Q: The target is a HicB family antitoxin from a type II toxin-antitoxin system of a Chloroflexota bacterium: MRYTIVLEPEEDEVGGYAVSVPALPGCFSQGRTVDEALAHIREAIALHVGALRRDGERFPPDVTPIVAAVEVEPAEPQPVDATLFVDLDADEVPAGSLPG

The starting binder is a nanobody, numbered sequentially rather than by an antibody scheme: QVQLAETGGGLVQPGGARTLSCAASESIFSKYILGWYRQAPGKPRELVAEISPLGITLYGDSLKGRFTISRDNAANTVNLQMNNLAPEDTALYYCNAYLFTYDGEEDYWGQGTQVTVSS

In silico complex, binder last:
Amino acid sequence: MRYTIVLEPEEDEVGGYAVSVPALPGCFSQGRTVDEALAHIREAIALHVGALRRDGERFPPDVTPIVAAVEVEPAEPQPVDATLFVDLDADEVPAGSLPG
Amino acid sequence: QVQLAETGGGLVQPGGARTLSCAASESIFSKYILGWYRQAPGKPRELVAEISPLGITLYGDSLKGRFTISRDNAANTVNLQMNNLAPEDTALYYCNAYLFTYDGEEDYWGQGTQVTVSS
């Protein structure tokens, strides 16, 4: 069986990699090298799928995340206009009006 | 055949602690995922904790951080430290050995050891 993993370099002084499995929430590991991180996540996956089998649960299908990039522009200075004073709140974000 | 020997069960007062131990042969200990399941009367068997040969752990959701699994490589044992025990922890505790295979058939169980938490 095959599960997609995501390795992320750790930026602390120790370095290394954190590993997650999109199809298995809560399945994480770490390693100081890529090879170590892969060995650890292989065992973490085996633990998680083994527990699912013991509980009589089905194995989750693999999840392949989409990796994408977007360009963002800084917000324009707001014009001084009484009809344009709008409080932007966390629930509403007009396209191209919010920085970064 | 794979043989797993559980020890450490018994009667415990609420709030007490207990350590269970599972001894395995060296070939099992070095290669298989070892762990603990429990079954209370009338309930399905549930995961308590597992530990891989490299020391990766997985715990059951109901433990609330009270249990710790560890490996003793010198003794070829896997130990379950149980703290702050409550009556709902009363169950037959089984050692389990699991090897992930392409066909998924390498799965062994001990006889179990009873832990009883008196109310």

Where does it sit?

A: Mainly on a helical stretch of the target, from Ala39 to Arg54. All structures and binding effects here are computed, not measured. The binder's CDR2 covers target His40, Glu43 and Leu47, while Ile33 in CDR1 rests against target Ala46 and Leu47. CDR3 reaches target Met1, Val49, Gly50, Arg53 and Arg54, with framework Tyr37 also touching that last arginine. This nanobody is the initial working design.

Q: What does Ser52→Glu/Thr57→Lys/Leu58→Ser/Asp107→Gln do?

A: It is predicted to weaken binding. In CDR2, Ser52 originally hydrogen-bonds to target Glu43, Thr57 grazes target Leu47, and Leu58 lies against target Leu47 and His48. In CDR3, Asp107 forms a salt bridge with target Arg54. The variant has no reliable pose, but placing acid beside acid, shrinking a hydrophobic side chain and removing a charge pair could all contribute.

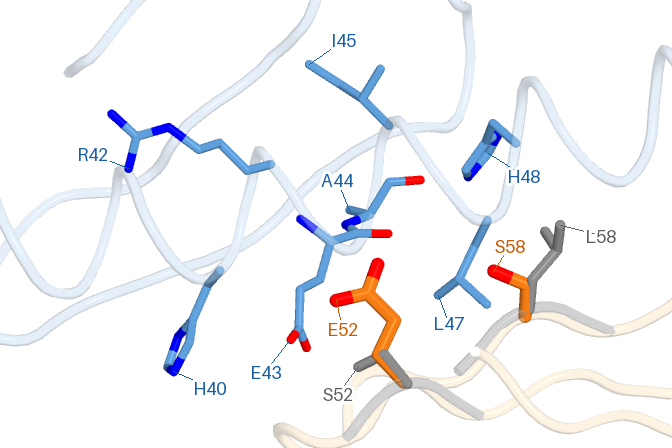
Ser52→Glu/Leu58→Ser is overlaid on the earlier pose near target Glu43, Leu47 and His48, with old side chains gray, new ones orange and target residues blue. These views use one predicted model apiece and draw its polar contacts as dashes; the text follows the consensus of the predictions, so the two can differ.

Q: And Leu54→Asn/Gly104→Arg/Asp107→Ser?

A: This variant is predicted to bind worse. Leu54 in CDR2 normally covers target Ala39, His40 and Glu43, and the backbone of Gly104 in CDR3 hydrogen-bonds to target Arg53. The new contacts are uncertain, though an arginine might repel Arg53, and serine cannot keep the salt bridge to target Arg54.

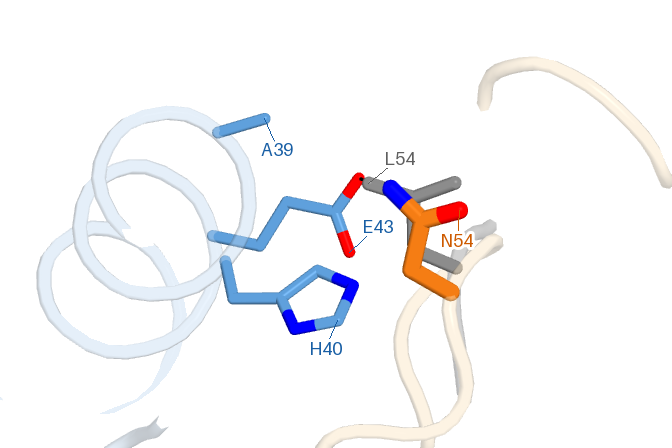
Leu54→Asn is shown with target Ala39, His40 and Glu43.

Q: How does Gly55→Asp/Ile56→Phe/Tyr98→His fare?

A: It is inferior by the score and cannot be placed with confidence. In the working design, Gly55 skims target Glu43, Ile56 nestles among target His40, Glu43, Ala44 and Leu47, and Tyr98 in CDR3 lies over target Gly50 and Arg54. Phenylalanine may crowd its site, while histidine offers less packing surface than tyrosine.

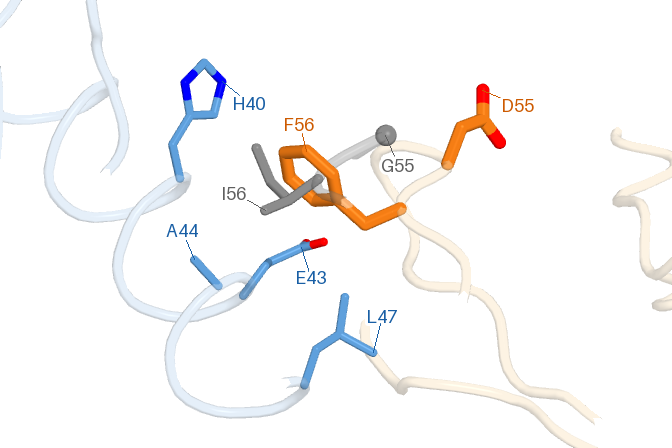
Gly55→Asp/Ile56→Phe appears beside target His40, Glu43, Ala44 and Leu47.

Q: What about Leu54→Phe/Gly55→Asn/Leu58→Pro, all in CDR2?

A: Together they are predicted to weaken binding. Both leucines that rest on the target helix are replaced, and no dependable pose emerges. Adding proline and removing glycine could also distort the loop's backbone.

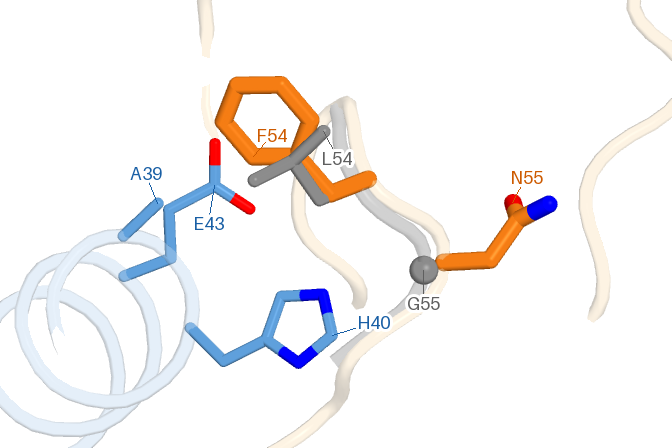
Leu54→Phe/Gly55→Asn is laid onto the earlier pose by target Ala39, His40 and Glu43.

Q: What happens with Leu58→Asp alone?

A: The nanobody is predicted to bind worse, and its placement becomes uncertain. This single substitution suggests that Leu58's packing against target Leu47 and His48 matters. Aspartate is shorter and costly to withdraw from water, so it probably suits that surface poorly.

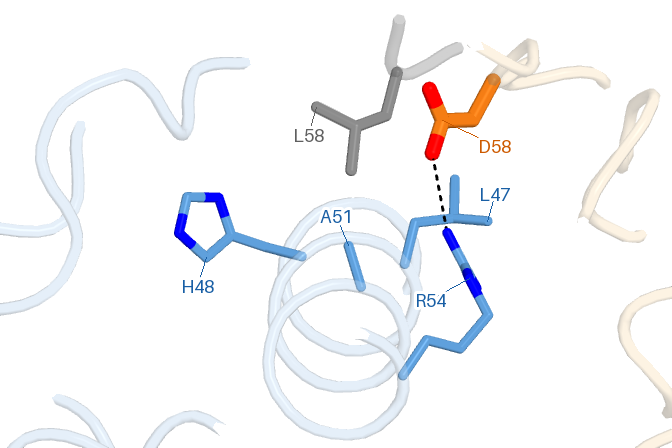
Leu58→Asp is drawn with target Leu47, His48, Ala51 and Arg54.

Q: And Glu50→Val/Leu58→Ile/Gly104→Leu?

A: By the score, it is inferior. Glu50 and Leu58 in CDR2 both start against target Leu47, and Gly104 bonds to target Arg53 through its backbone. Without a trustworthy new pose the cause is unclear, but shape or backbone freedom may matter as well as hydrophobicity.

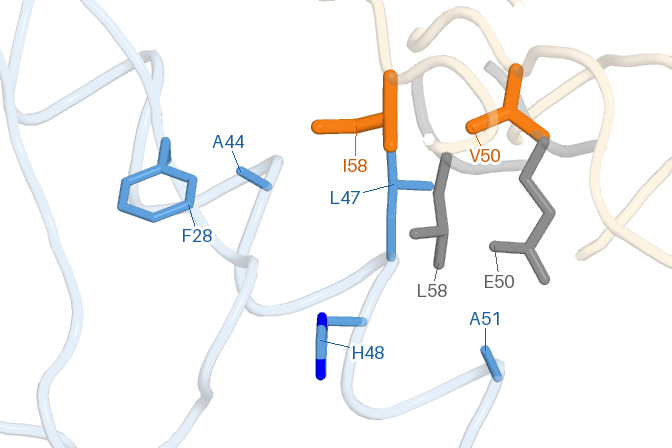
Glu50→Val/Leu58→Ile is shown near target Ala44, Leu47 and His48.

Q: What comes of Ile33→Tyr/Pro53→Glu/Tyr98→Arg?

A: The variant is predicted to bind worse, with its contacts unresolved. Tyrosine may be too large where Ile33 meets target Ala46 and Leu47, and arginine would put positive charge where Tyr98 meets target Arg54. Pro53 in CDR2 only brushes target Glu43 to begin with.

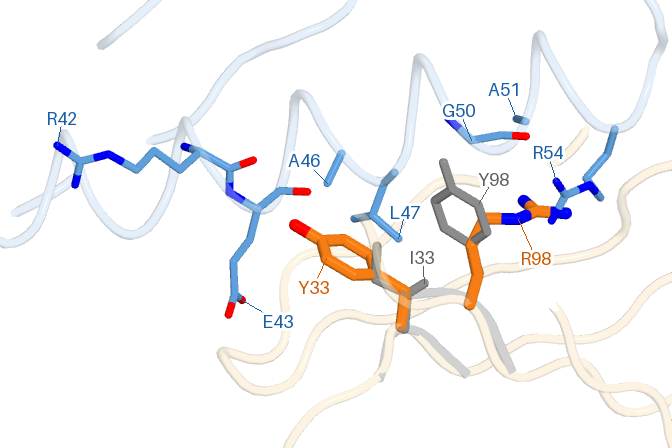
Ile33→Tyr/Tyr98→Arg is overlaid on the earlier pose near target Ala46, Leu47, Gly50 and Arg54.

Q: How about Ile51→His/Ser52→Lys/Asp107→Ser?

A: This combination is predicted to weaken binding. Ile51 in CDR2 has no consistent target contact, but the other substitutions remove the side chains bonded to target Glu43 and Arg54. Lysine could in principle pair with Glu43, yet may lack room; there is no reliable pose to tell.

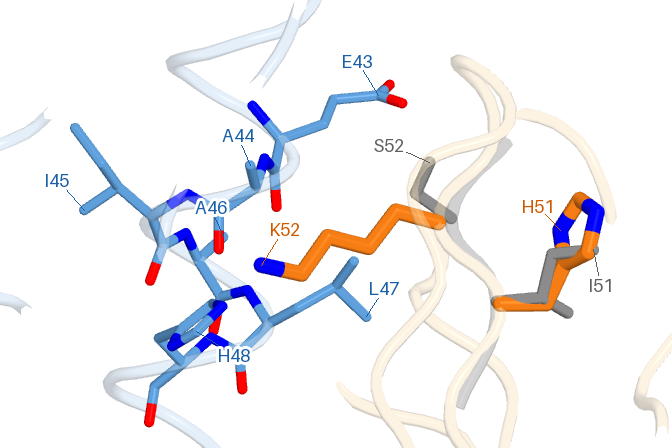
Ile51→His/Ser52→Lys is laid onto the earlier pose beside target Glu43, Ala44 and Leu47.

Q: And Ser52→Asn/Ile56→Pro/Tyr98→Pro?

A: It is inferior by the score, with no convincing placement. Ser52's hydroxyl, a partner for target Glu43, is gone, and two packing residues become proline. Lacking a backbone amide hydrogen, proline may unsettle both CDR2 and CDR3.

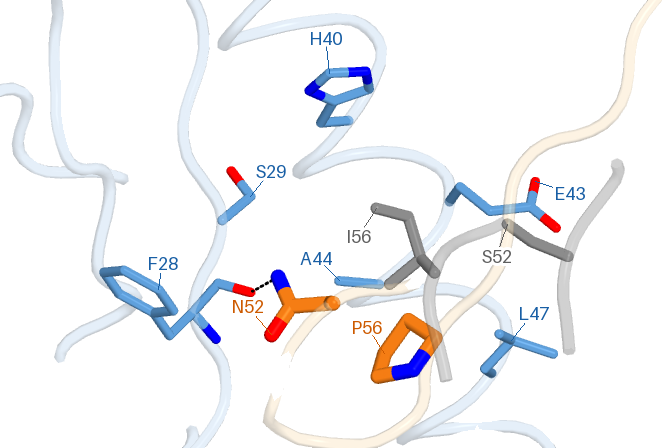
Ser52→Asn/Ile56→Pro appears with target His40, Glu43, Ala44 and Leu47.

Q: What does Ser30→Lys/Tyr98→Gly/Glu106→Tyr give?

A: A variant predicted to bind worse, whose pose is uncertain. Neither Ser30 in CDR1 nor Glu106 in CDR3 steadily touches the target. Stripping the Tyr98 ring from target Gly50 and Arg54 is therefore a plausible cause, though not an isolated one.

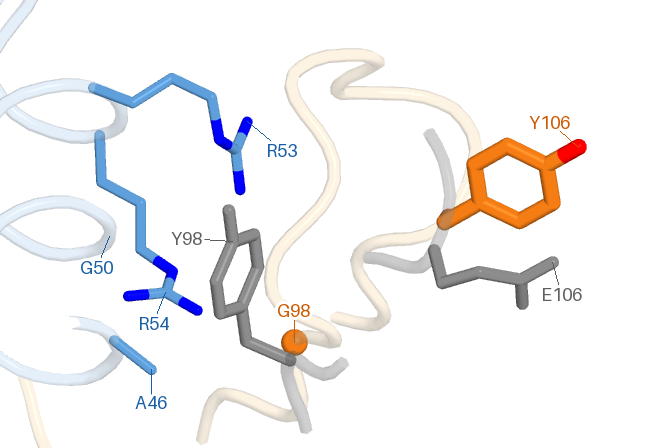
Tyr98→Gly/Glu106→Tyr is shown with target Gly50, Arg53 and Arg54.

Q: What about Ser52→Gly/Ile56→Val/Asp107→Glu?

A: It is predicted to bind better and becomes the working design. Gly52 gives up serine's hydrogen bond to target Glu43, but the backbones of Gly55 and Val56 now bond to that glutamate. Val56 still lies against target His40, Glu43 and Ala44. Glu107 only grazes target Arg54, while binder Glu50 gains a salt bridge to it. Smaller side chains may let CDR2 settle around Glu43, although no one substitution can take the credit.

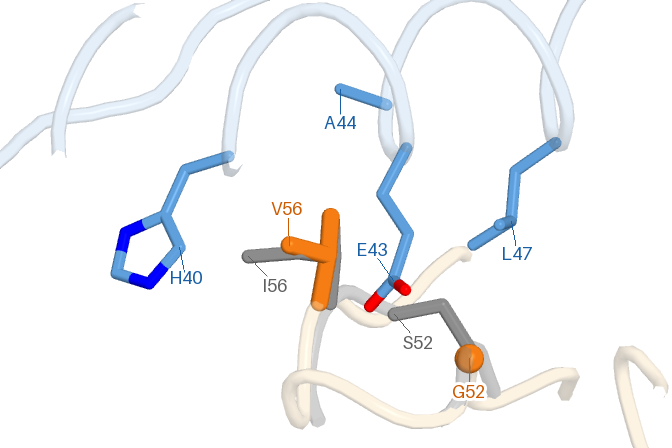
Ser52→Gly/Ile56→Val is drawn beside target His40, Glu43, Ala44 and Leu47.

Q: From there, how does Glu50→Phe/Leu58→Asn/Tyr98→Arg/Phe100→Trp fare?

A: It is predicted to bind far worse and is dropped. It removes Glu50's salt bridge to target Arg54, makes position 58 polar beside target Leu47, and may bring like charges together at position 98. It also enlarges Phe100, which in the working design touches target Val49 and Arg53. No dependable pose emerges, and these effects cannot be separated.

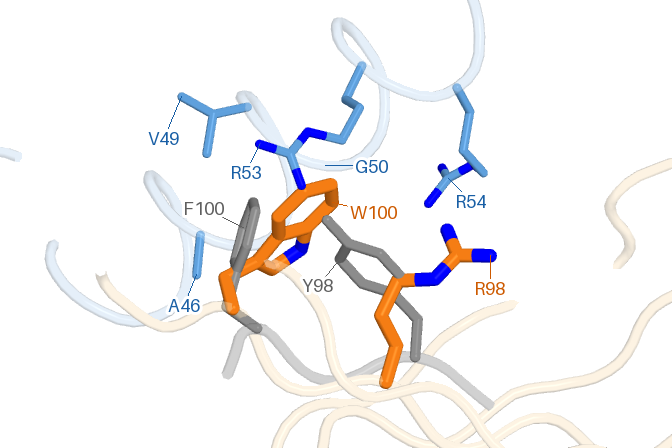
Tyr98→Arg/Phe100→Trp appears near target Val49, Gly50, Arg53 and Arg54.

Q: And Pro53→Glu by itself?

A: Predicted binding is about the same, so proline stays. A glancing contact with target Glu43 becomes a backbone hydrogen bond. Any benefit may be offset by repulsion between the acids or by a looser loop.

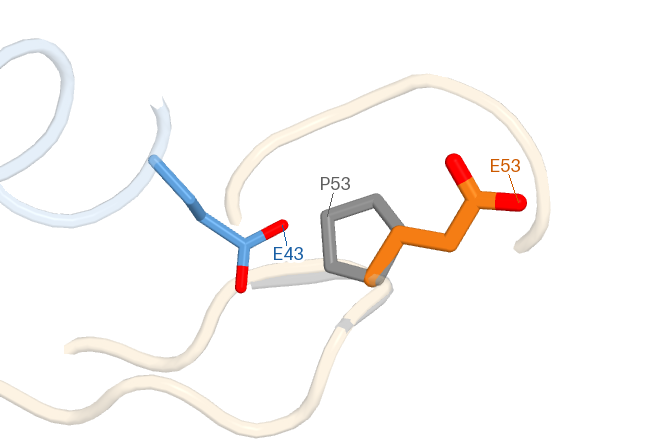
Pro53→Glu is shown with target Glu43.

Q: What does Asn96→Asp do?

A: It is predicted to strengthen binding and is carried forward. Asn96 in CDR3 hardly reaches target Arg54, whereas aspartate sits against it and forms a salt bridge. Framework Trp109 also comes to rest on that arginine, while Tyr37 loses a hydrogen bond to it. Since the side chain's size scarcely changes, the added negative charge is the likely reason.

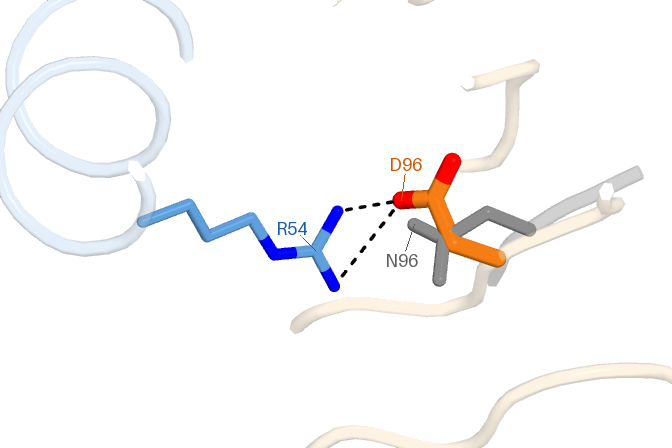
Asn96→Asp is shown with target Arg54.

Q: How about Gly55→Asp/Ala97→Thr/Phe100→Tyr?

A: That variant is inferior by the score and is not kept. Asp55 retains the backbone bond to target Glu43, and position 97 in CDR3 loses its faint contact with target Arg54. Tyr100 leaves target Val49 and Phe59, where phenylalanine rests, to lean on and hydrogen-bond to target Arg53. Binder Asp96 also packs less against Arg54, though Tyr37 regains its bond there. The new polar contacts may not repay the lost hydrophobic ones.

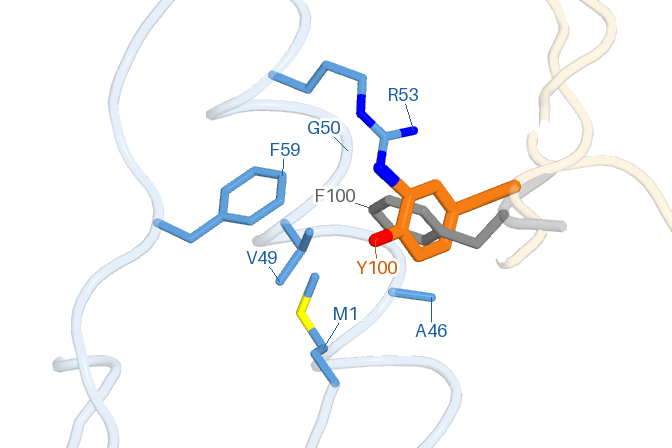
Phe100→Tyr is drawn among target Met1, Val49, Arg53 and Phe59.

Q: And Leu34→Met/Glu50→Ile/Phe100→Trp/Tyr102→Glu?

A: This variant is superior by the score, and all four substitutions enter the working design. Ile50 trades the salt bridge with target Arg54 for packing against target Leu47, perhaps affordable because Asp96 already pairs with the arginine. Trp100 keeps target Val49 and Phe59 and adds Met1. Positions 34 in CDR1 and 102 in CDR3 make no lasting target contact before or after. Fuller hydrophobic coverage is a reasonable explanation, but the gain belongs to the group.

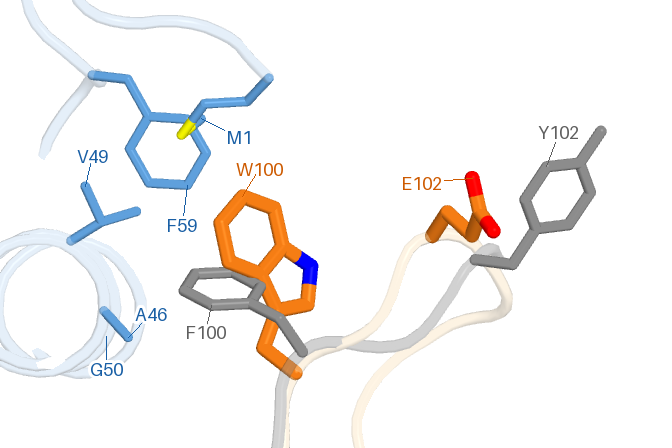
Phe100→Trp/Tyr102→Glu appears with target Met1, Val49 and Phe59.

Q: What happens with Gly55→Ser/Asp96→Trp/Tyr98→Leu/Trp100→Tyr?

A: These substitutions are predicted to weaken binding, so the working design stands. Ser55 preserves the backbone bond to target Glu43. Trp96 touches target Arg54 without a salt bridge, and Leu98 loses tyrosine's packing over target Gly50 and Arg54. Tyr100 exchanges target Met1, Val49 and Phe59 for a hydrogen bond to Arg53. Binder Ile33, Tyr37 and Glu105 also lose packing, although Tyr37 gains a hydrogen bond to target Arg54. The cost is probably spread over several sites.

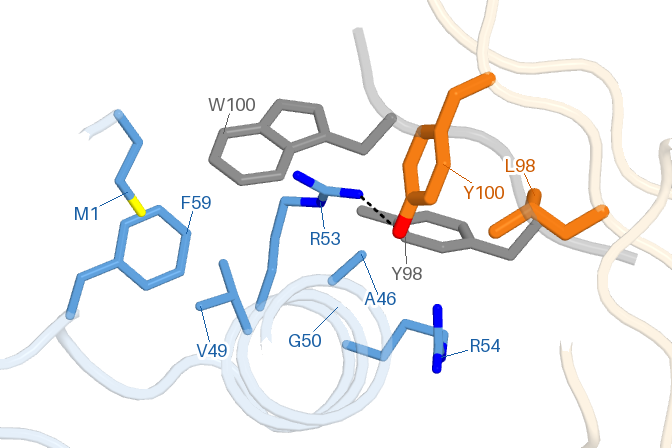
Tyr98→Leu/Trp100→Tyr is shown near target Met1, Val49, Gly50, Arg53, Arg54 and Phe59.

Q: Which design is best overall?

A: The one carrying Leu34→Met/Glu50→Ile/Ser52→Gly/Ile56→Val/Asn96→Asp/Phe100→Trp/Tyr102→Glu/Asp107→Glu. It is predicted to bind far better than the starting nanobody, with a confidently modelled interface.

Its sequence is: QVQLAETGGGLVQPGGARTLSCAASESIFSKYIMGWYRQAPGKPRELVAIIGPLGVTLYGDSLKGRFTISRDNAANTVNLQMNNLAPEDTALYYCDAYLWTEDGEEEYWGQGTQVTVSS

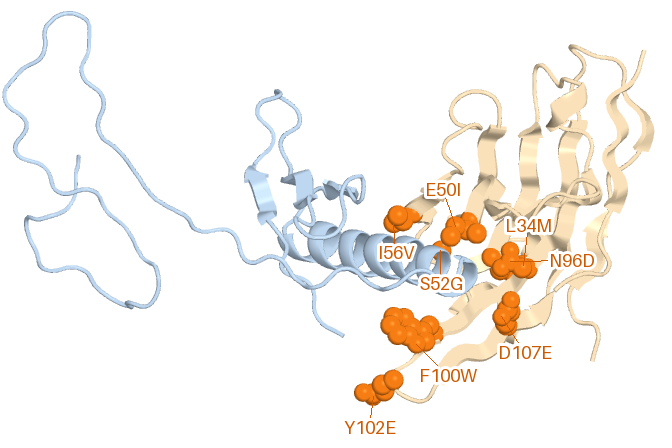
The whole complex shows the target in pale blue and the binder in pale orange, with side chains that differ from the start as orange spheres.

Q: What does this target want from a binder?

A: The predictions favor a compact CDR2, with Gly52 and Val56, that offers backbone hydrogen bonds from positions 54 to 56 to target Glu43. They favor aliphatic side chains along the helix: Leu54 near target Ala39 and His40, and Ile33, Ile50, Val56 and Leu58 around target Leu47.

In CDR3, they favor acids facing the target's arginines. Asp96 against target Arg54 has the clearest support, and in the final model Glu107 also pairs with Arg54 and Glu105 with target Arg53. Aromatic rings complete the interface, with Tyr37, Tyr98 and Trp109 around target Arg54, and Trp100 on target Met1, Val49 and Phe59.

They disfavor aspartate at 58. With less certainty, because these substitutions come in groups, they also disfavor larger side chains at 52, replacing Leu54 or Tyr98, tyrosine at 100, and proline at the packing positions.